# Designing a nanobody against the UPF0235 protein H7Z11_02255

The target is the UPF0235 protein H7Z11_02255 from Leptolyngbyaceae.

Target sequence: MSILSVKVKPNARQQAMLYEDDGSLTVQLKASPVDGKANQELIQLLAEAFDVPKASVRIKTGSASKLKRIEIDR

Starting nanobody, numbered sequentially along the chain: QVQLQESGGGLVQAGGSLRLSCAASGYKYSFLRMGWYRQAPGKEREFVAAIALGGRTNYADSVKGRFTISRDNAKNTVYLQMNSLKPEDTAVYYCAARDVGEDYRDYWGQGTQVTVSS

This is the structural model for those sequences.
Amino acid sequence: MSILSVKVKPNARQQAMLYEDDGSLTVQLKASPVDGKANQELIQLLAEAFDVPKASVRIKTGSASKLKRIEIDR
Amino acid sequence: QVQLQESGGGLVQAGGSLRLSCAASGYKYSFLRMGWYRQAPGKEREFVAAIALGGRTNYADSVKGRFTISRDNAKNTVYLQMNSLKPEDTAVYYCAARDVGEDYRDYWGQGTQVTVSS
């Protein structure tokens, strides 16, 4: 189990990920933050990046915030 | 424009080692996957190794236990440590990268020659 610090940028023109020097991840999402759509897109991208099922990716804190703590079961 | 540049190729005797590097420029984000392919003259390009942004690695059976892939996400750089080299490893080695997103693109380097003499 890993905990990852993620900064989310919703409403972006393109999806992107950037690993920062401090080990945190910045993620651009196309979805708006409304009705959990950005959170759903985030979970999908992280699952792809870490090669795990979506169920293994959970938002632990910051569900309504751009700064999130993400749990990833490996 | 995104460019992948390989380095570290050369001539080495069988049993020797080489370390390949591939640095990306012109792309400010991290790639979803980076990896290595190789092509010997008259043969199809074949998969060698890949590493995902999250760190999971995959290897062709022919190189398992001898080659190690790693990446530096902050530098958008991937490495291939090649040990116990055999003449059959002789090929042009190409760096490849895939970006994030539904309209993803694959990028390829120009290749670096690895020649393993007996």
């Amino acid at each position: 189990m890993s905990i990852l610090s993620v900064k989310v940028k919703p409403n972006a023109r393109q999806q992107a990920m950037l690993y920062e020097d401090d080990g945190s991840l910045t993620v651009q999402l196309k979805a708006s933050p409304v009705d959990g759509k950005a959170n759903q897109e985030l979970i999908q991208l992280l699952a792809e990046a870490f090669d795990v099922p979506k169920a293994s990716v959970r938002i632990k804190t910051g569900s309504a915030s751009k700064l999130k703590r993400i749990e990833i079961d490996r | 424009q995104v460019q992948l540049q390989e380095s570290g190729g050369g001539l080495v005797q069988a049993g020797g080692s080489l370390r390949l590097s591939c640095a990306a420029s012109g792309y400010k984000y991290s790639f979803l996957r980076m990896g290595w392919y190789r092509q010997a003259p008259g043969k199809e390009r074949e998969f060698v190794a890949a590493i995902a942004l999250g760190g999971r690695t995959n290897y062709a059976d022919s190189v398992k236990g001898r080659f190690t892939i790693s990446r530096d996400n902050a530098k958008n750089t991937v490495y291939l440590q090649m040990n116990s080299l055999k003449p059959e490893d002789t090929a042009v080695y190409y760096c490849a990268a895939r970006d994030v997103g539904e309209d993803y693109r694959d990028y390829w380097g120009q290749g670096t020659q690895v020649t393993v003499s007996s």

All structures and outcomes described here are computed rather than measured, and real binding may differ.

## 1. Val100Met and Glu102Trp

With Val100Met and Glu102Trp in CDR3, the binder is predicted to bind less well. Met100 keeps the valine's contacts with target Gln15, Ala16 and Met17 and also reaches Leu45. Trp102, however, finds no stable partner, whereas the glutamate offers a salt bridge to target Lys30 and a backbone hydrogen bond to Gln15. These losses may outweigh the added packing, and the starting nanobody remains the parent sequence.

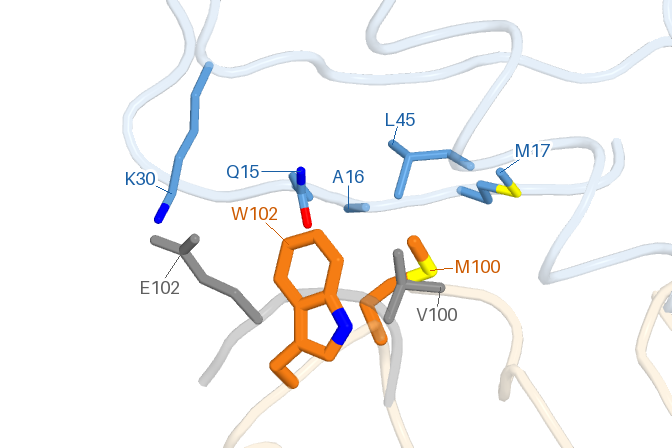
Val100Met and Glu102Trp, with old side chains in gray, new ones in orange, and target Gln15, Ala16, Met17, Lys30 and Leu45 in blue. These views use one predicted model apiece and draw its polar contacts as dashes; the text counts only contacts that most of the models share.

## 2. Tyr29Ile, Ser30Pro, Leu32Ile and Gly54Glu

Predicted binding falls sharply with Tyr29Ile, Ser30Pro, Leu32Ile and Gly54Glu. No reliable complex emerges, so any explanation rests on the parent sequence. There, binder Ser30 bonds backbone to backbone with target Met17, as binder Gly54 does with target Ala49. Proline lacks an amide hydrogen and glutamate needs more room than glycine, so either pairing could be disrupted.

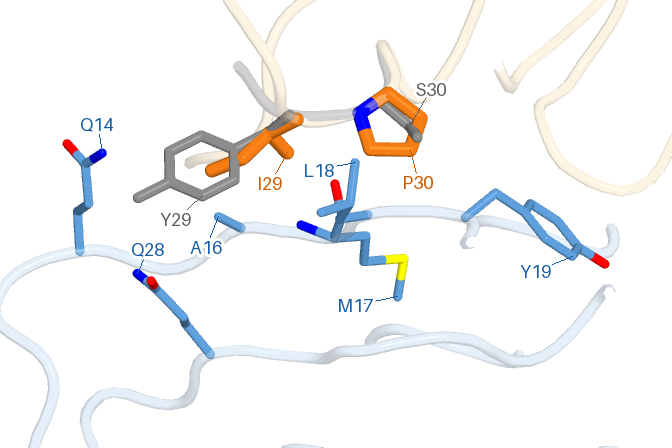
Tyr29Ile and Ser30Pro, overlaid on the parent pose, near target Ala16, Met17, Tyr19 and Gln28.

## 3. Tyr29Thr, Ser30Leu, Leu32Arg and Leu53Val

The design carrying Tyr29Thr, Ser30Leu, Leu32Arg and Leu53Val is modelled as a severely impaired binder, and its placement is uncertain. In the parent sequence, Tyr29 rests against target Ala16 and Gln28, and Leu53 against target Met17, Tyr19 and Ala49. The shorter threonine and valine may fail to reach these surfaces, although the other changes could matter as much.

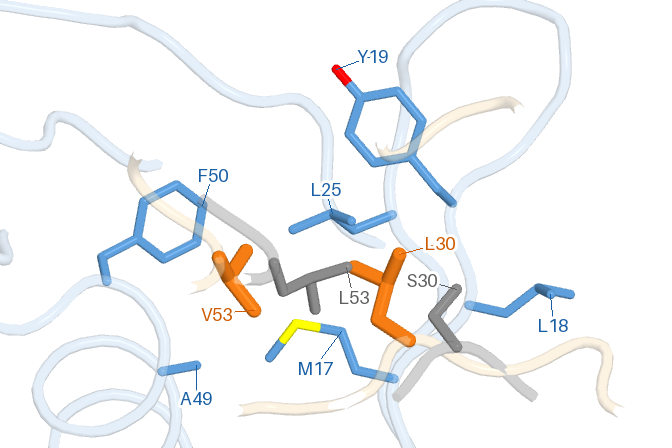
Leu53Val and Ser30Leu beside target Met17, Leu18, Tyr19 and Ala49.

## 4. Arg33Phe, Leu53Arg, Val100Asn and Asp103Pro

Together, Arg33Phe, Leu53Arg, Val100Asn and Asp103Pro greatly reduce computed affinity. The binding mode is unresolved, but phenylalanine cannot replace the salt bridge from binder Arg33 to target Asp51. The design also puts charged or polar groups where binder Leu53 and Val100 cover target Met17, probably a poor match for that nonpolar side chain.

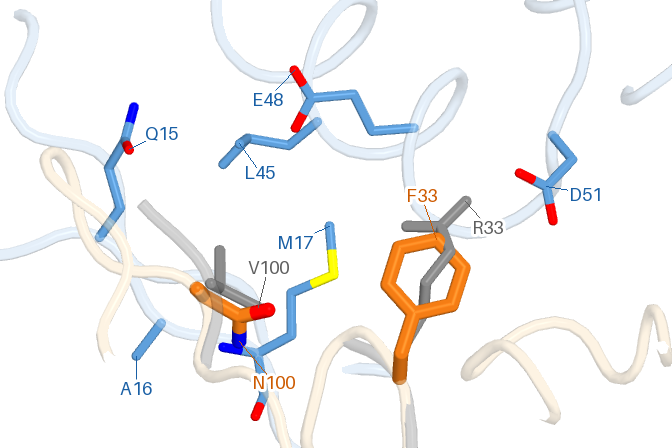
Val100Asn and Arg33Phe, overlaid on the parent pose, with target Gln15, Met17, Glu48 and Asp51.

## 5. Arg33Gly, Ala52Trp, Leu53Ile and Gly54Ala

Introduced into the parent sequence, Arg33Gly, Ala52Trp, Leu53Ile and Gly54Ala are expected to loosen binding drastically. No dependable pose is found. Removing binder Arg33 again sacrifices the salt bridge to target Asp51. Binder Ala52 only grazes target Ala49 and Asp51, but a tryptophan there, followed by two altered residues, could distort the CDR2 turn.

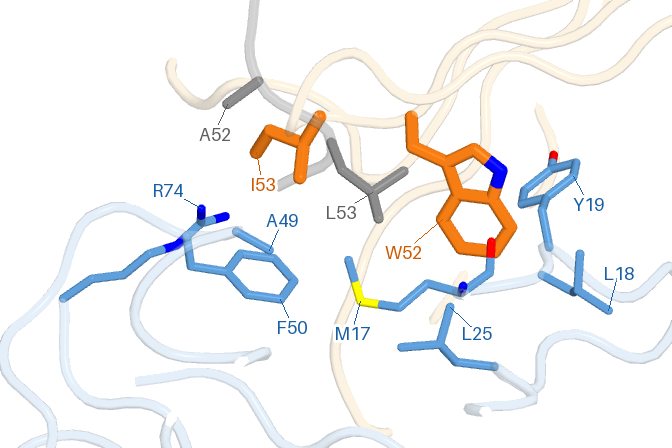
Leu53Ile and Ala52Trp near target Met17, Tyr19, Ala49, Phe50 and Arg74.

## 6. Tyr29Ile and Arg56Val

With Tyr29Ile and Arg56Val in place, the nanobody is predicted to bind far worse, and it cannot be positioned reliably. Isoleucine cannot reproduce the aromatic face of binder Tyr29 or its hydrogen bond to target Gln28. Valine offers nothing polar to target Asp51, which binder Arg56 lies against. Either loss might be responsible.

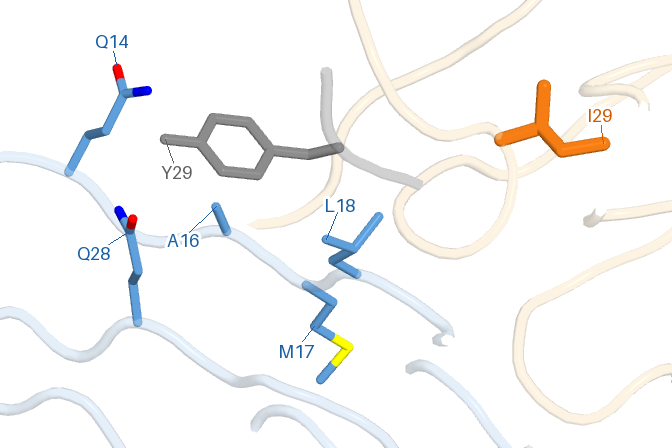
Tyr29Ile, superimposed on the parent pose, beside target Ala16, Met17 and Gln28.

## 7. Ser30Arg and Leu53Ile

Modelled binding drops steeply with Ser30Arg and Leu53Ile, leaving no convincing complex. Binder Ser30 hydrogen-bonds to the backbone of target Tyr19, a short-range interaction that a long arginine may struggle to keep. Isoleucine branches closer to the backbone than binder Leu53 and may fit less well against target Met17 and Tyr19.

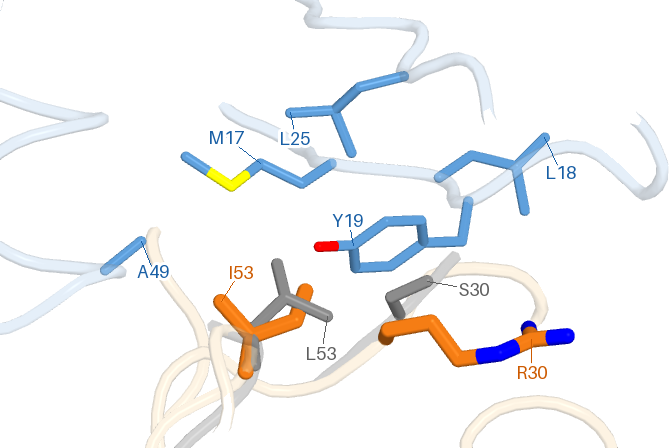
Leu53Ile and Ser30Arg with target Met17, Leu18, Tyr19 and Ala49.

## 8. Ala52Thr, Gly54Tyr, Val100Phe and Gly101Arg

The prediction for Ala52Thr, Gly54Tyr, Val100Phe and Gly101Arg is a much poorer binder, with no settled orientation. In the parent sequence, the backbone of Gly54 hydrogen-bonds to target Ala49 and Arg74, and a tyrosine could obstruct this close approach. Because CDR2 and CDR3 change together, the result says little about any single substitution.

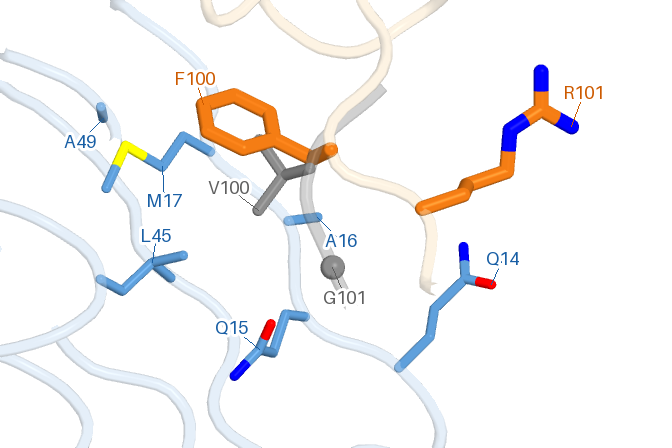
Val100Phe and Gly101Arg near target Gln15, Ala16, Met17 and Leu45.

## 9. Lys28Trp and Ser30Met

The pair Lys28Trp and Ser30Met strongly lowers predicted affinity and yields no trustworthy pose. Binder Lys28 only brushes target Leu18, so little direct contact is at stake there. Methionine lacks the hydroxyl that suits binder Ser30 to the target backbone at Tyr19, which may contribute, though the bulky tryptophan could also disturb CDR1.

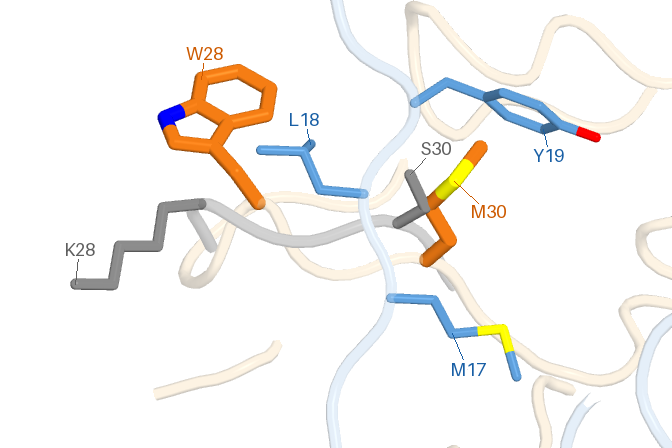
Ser30Met and Lys28Trp alongside target Met17, Leu18 and Tyr19.

## 10. Ser30Asn and Val100Phe

Built into the parent sequence, Ser30Asn and Val100Phe tighten predicted binding. Asn30 preserves the serine's hydrogen bonds to target Met17 and Tyr19 and adds packing against Leu18. Phe100 still meets target Gln15 and Met17, and trades the valine's contact with Ala16 for one with Ala49.

Binder Glu102 loses its backbone bond to target Gln15, but broader packing with the strand pairing intact plausibly compensates. Neither change can be credited alone, and both pass into the new parent sequence.

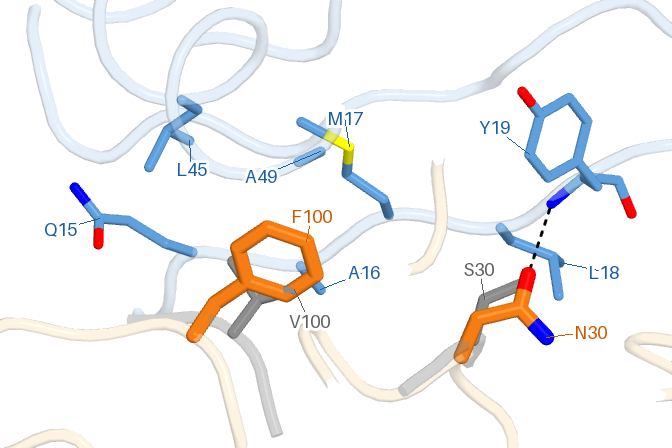
Val100Phe and Ser30Asn with target Gln15, Met17, Leu18, Tyr19 and Ala49.

## 11. Leu53Pro and Tyr104Pro

Carrying Leu53Pro and Tyr104Pro, the nanobody is expected to bind much more weakly, and its position is poorly defined. The changes remove the leucine that covers target Met17, Tyr19 and Ala49, and the tyrosine that hydrogen-bonds to target Glu48. Proline also restricts the backbone, so altered loop shapes may matter as well as the missing side chains.

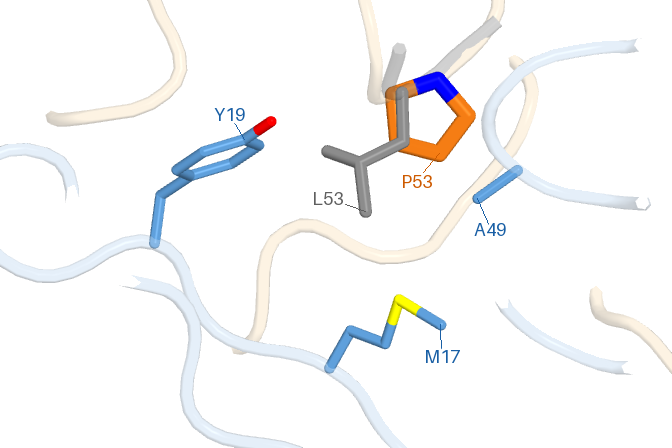
Leu53Pro, overlaid on the parent pose, near target Met17, Tyr19 and Ala49.

## 12. Leu32Lys and Arg56Lys

Computed binding stays about level with Leu32Lys and Arg56Lys. Lys32 exchanges the leucine's packing against target Glu48 and Ala49 for a salt bridge to Glu48. Lys56 stays against target Asp51, adding a salt bridge and a hydrogen bond to its backbone, while binder Tyr104 loses its bond to target Glu48. Gains and losses appear to cancel, and the changes are not retained.

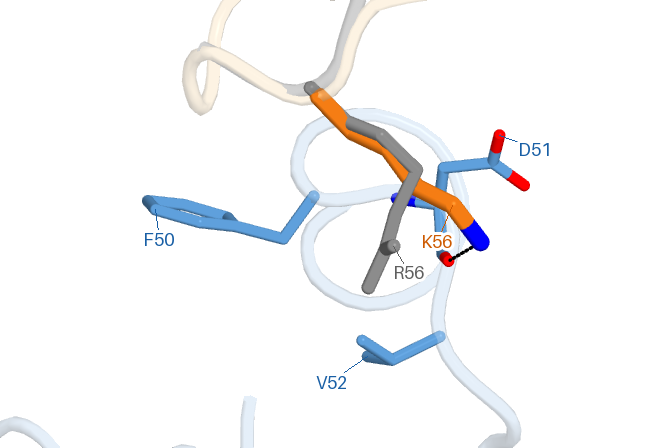
Arg56Lys beside target Phe50, Asp51 and Val52.

## 13. Asp99Glu and Tyr104Gly

The design with Asp99Glu and Tyr104Gly is modelled as an improved binder. Binder residue 99 makes no lasting target contact in either form, and Gly104 gives up the tyrosine's packing and hydrogen bond with target Glu48. Meanwhile, binder Asp103 gains a salt bridge to target Lys30. The altered residues' own contacts do not explain the gain, which may come from a rearranged CDR3. This design becomes the parent sequence.

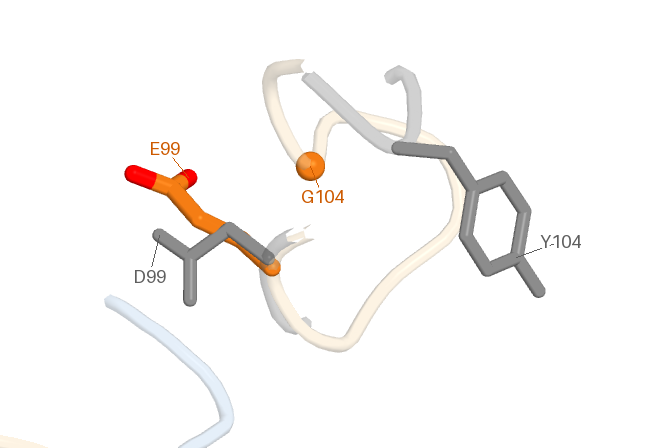
Tyr104Gly and Asp99Glu, with the previous binder overlaid on the new pose and no target residue near enough to draw.

## 14. Asn30Tyr and Ala52His

In combination, Asn30Tyr and Ala52His sharply reduce expected affinity. Tyr30 keeps the asparagine's hydrogen bonds and extends its packing from target Leu18 to Met17 and Tyr19. His52 presses against target Asp51, which the alanine hardly reaches.

Target Asp51 now forms its salt bridge with binder Arg56 instead of Arg33, and binder Phe100 loses a contact with target Ala16 present in the current parent sequence. The larger side chains may gain local contact at the expense of the wider fit.

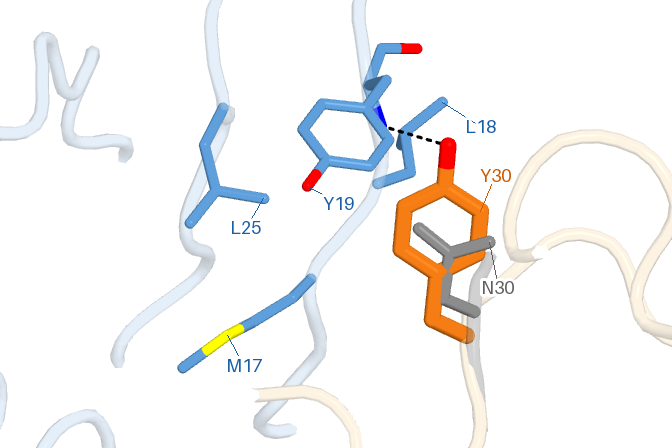
Asn30Tyr beside target Met17, Leu18, Tyr19 and Leu25.

## 15. Leu53Ser, Gly54Leu, Arg56Thr and Asp103Ala

Applied to the parent sequence, Leu53Ser, Gly54Leu, Arg56Thr and Asp103Ala greatly loosen modelled binding, with no credible pose. Serine is unlikely to cover target Met17 and Tyr19 as binder Leu53 does, and Leu54 may crowd the backbone pairing with target Ala49. Ala103 also cannot form the salt bridge to target Lys30. These effects cannot be separated.

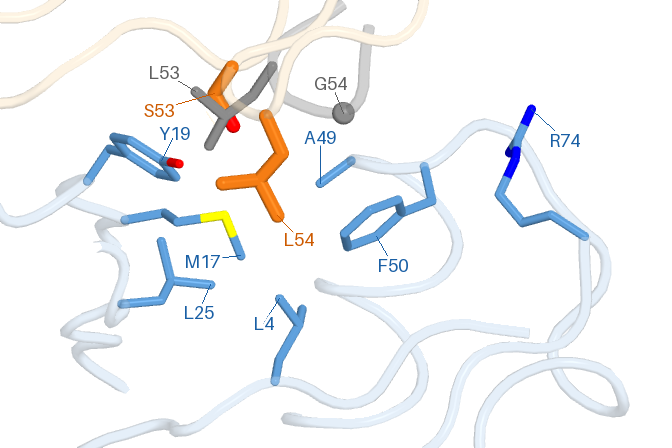
Gly54Leu and Leu53Ser near target Met17, Tyr19, Ala49 and Arg74.

## 16. Lys28Asp, Asn30Met, Ala52Lys and Leu53Met

With Lys28Asp, Asn30Met, Ala52Lys and Leu53Met, the design is predicted to bind far less well. Binder residue 28 remains peripheral. Met30 packs more widely but loses the hydrogen bond to the backbone of target Tyr19, while Met53 keeps target Met17 and leaves Tyr19 for Ala49 and Phe50.

Binder Lys52 and Arg56 form salt bridges to target Asp51, but Arg33 loses its own and Arg56 no longer bonds to that residue's backbone. Binder Phe100 also leaves target Ala16. The resemblance to design 14 suggests that enlarging binder residue 52 displaces a preferable arrangement.

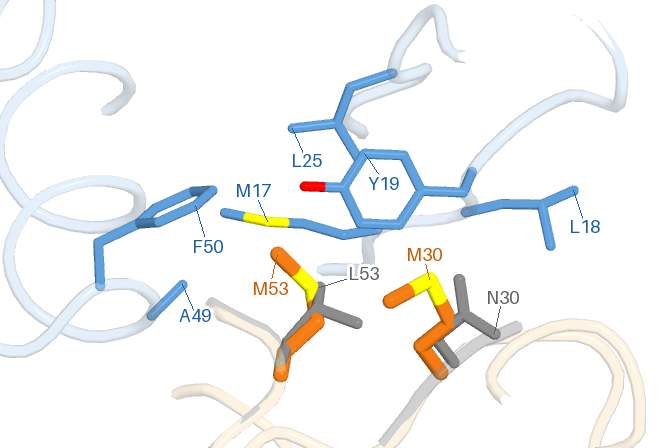
Leu53Met and Asn30Met with target Met17, Leu18, Tyr19, Ala49 and Phe50.

## 17. Arg56Ser, Gly101Pro, Arg105Lys and Asp106Glu

Predicted binding rises with Arg56Ser, Gly101Pro, Arg105Lys and Asp106Glu. Ser56 stays against target Asp51 and hydrogen-bonds to it, replacing the arginine's bond to its backbone. Pro101 skims target Gln15, as the glycine does, and also Leu45 and Glu48. Binder residues 105 and 106 have no persistent target contact before or after.

Binder Glu102 now lies against target Glu48 and bonds to it through its own backbone, despite their like charges, while binder Asp103 loses its salt bridge to target Lys30. Proline may steady CDR3 in a useful shape, but its effect is not isolated. All four changes are kept.

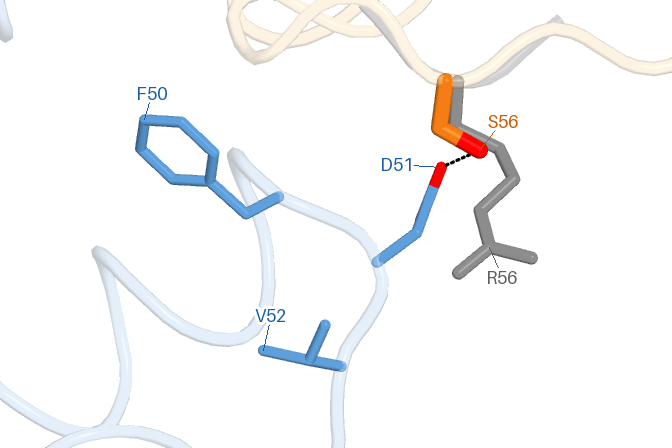
Arg56Ser beside target Phe50, Asp51 and Val52.

## What the predictions favor

Design 17 is the best overall and is predicted to bind far better than the starting nanobody, with a confidently modelled interface. It carries Ser30Asn, Arg56Ser, Asp99Glu, Val100Phe, Gly101Pro, Tyr104Gly, Arg105Lys and Asp106Glu.

Final sequence: QVQLQESGGGLVQAGGSLRLSCAASGYKYNFLRMGWYRQAPGKEREFVAAIALGGSTNYADSVKGRFTISRDNAKNTVYLQMNSLKPEDTAVYYCAAREFPEDGKEYWGQGTQVTVSS

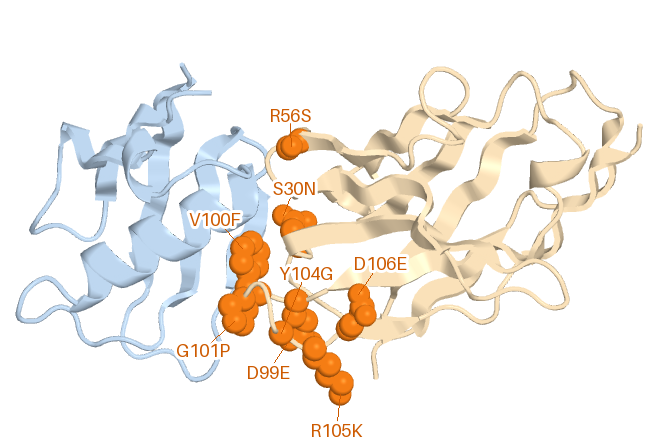
The final complex, with the target in pale blue, the binder in pale orange and side chains that differ from the start as orange spheres.

The predictions favor a binder that pairs its backbone with target Met17 and Ala49 and covers the nonpolar surface around them. In the binder, this means a compact polar residue such as asparagine at 30, glycine at 54, leucine at 53 and a hydrophobic group such as phenylalanine at 100. Binder Tyr29 adds aromatic packing and a hydrogen bond at target Gln28, while Leu32 covers target Glu48 and Ala49, with lysine tolerated there in one combination. Target Asp51 appears best served by binder Arg33, supported by a hydrogen-bonding arginine, lysine or serine at 56.

The predictions disfavor replacing binder Tyr29, Arg33, Leu53 or Gly54, enlarging Ala52, or placing proline or a bulky residue at 30. Every such design fares far worse, although always with accompanying changes. CDR3 offers more room for variation, provided the hydrogen bonds and close fit of CDR1 and CDR2 are preserved.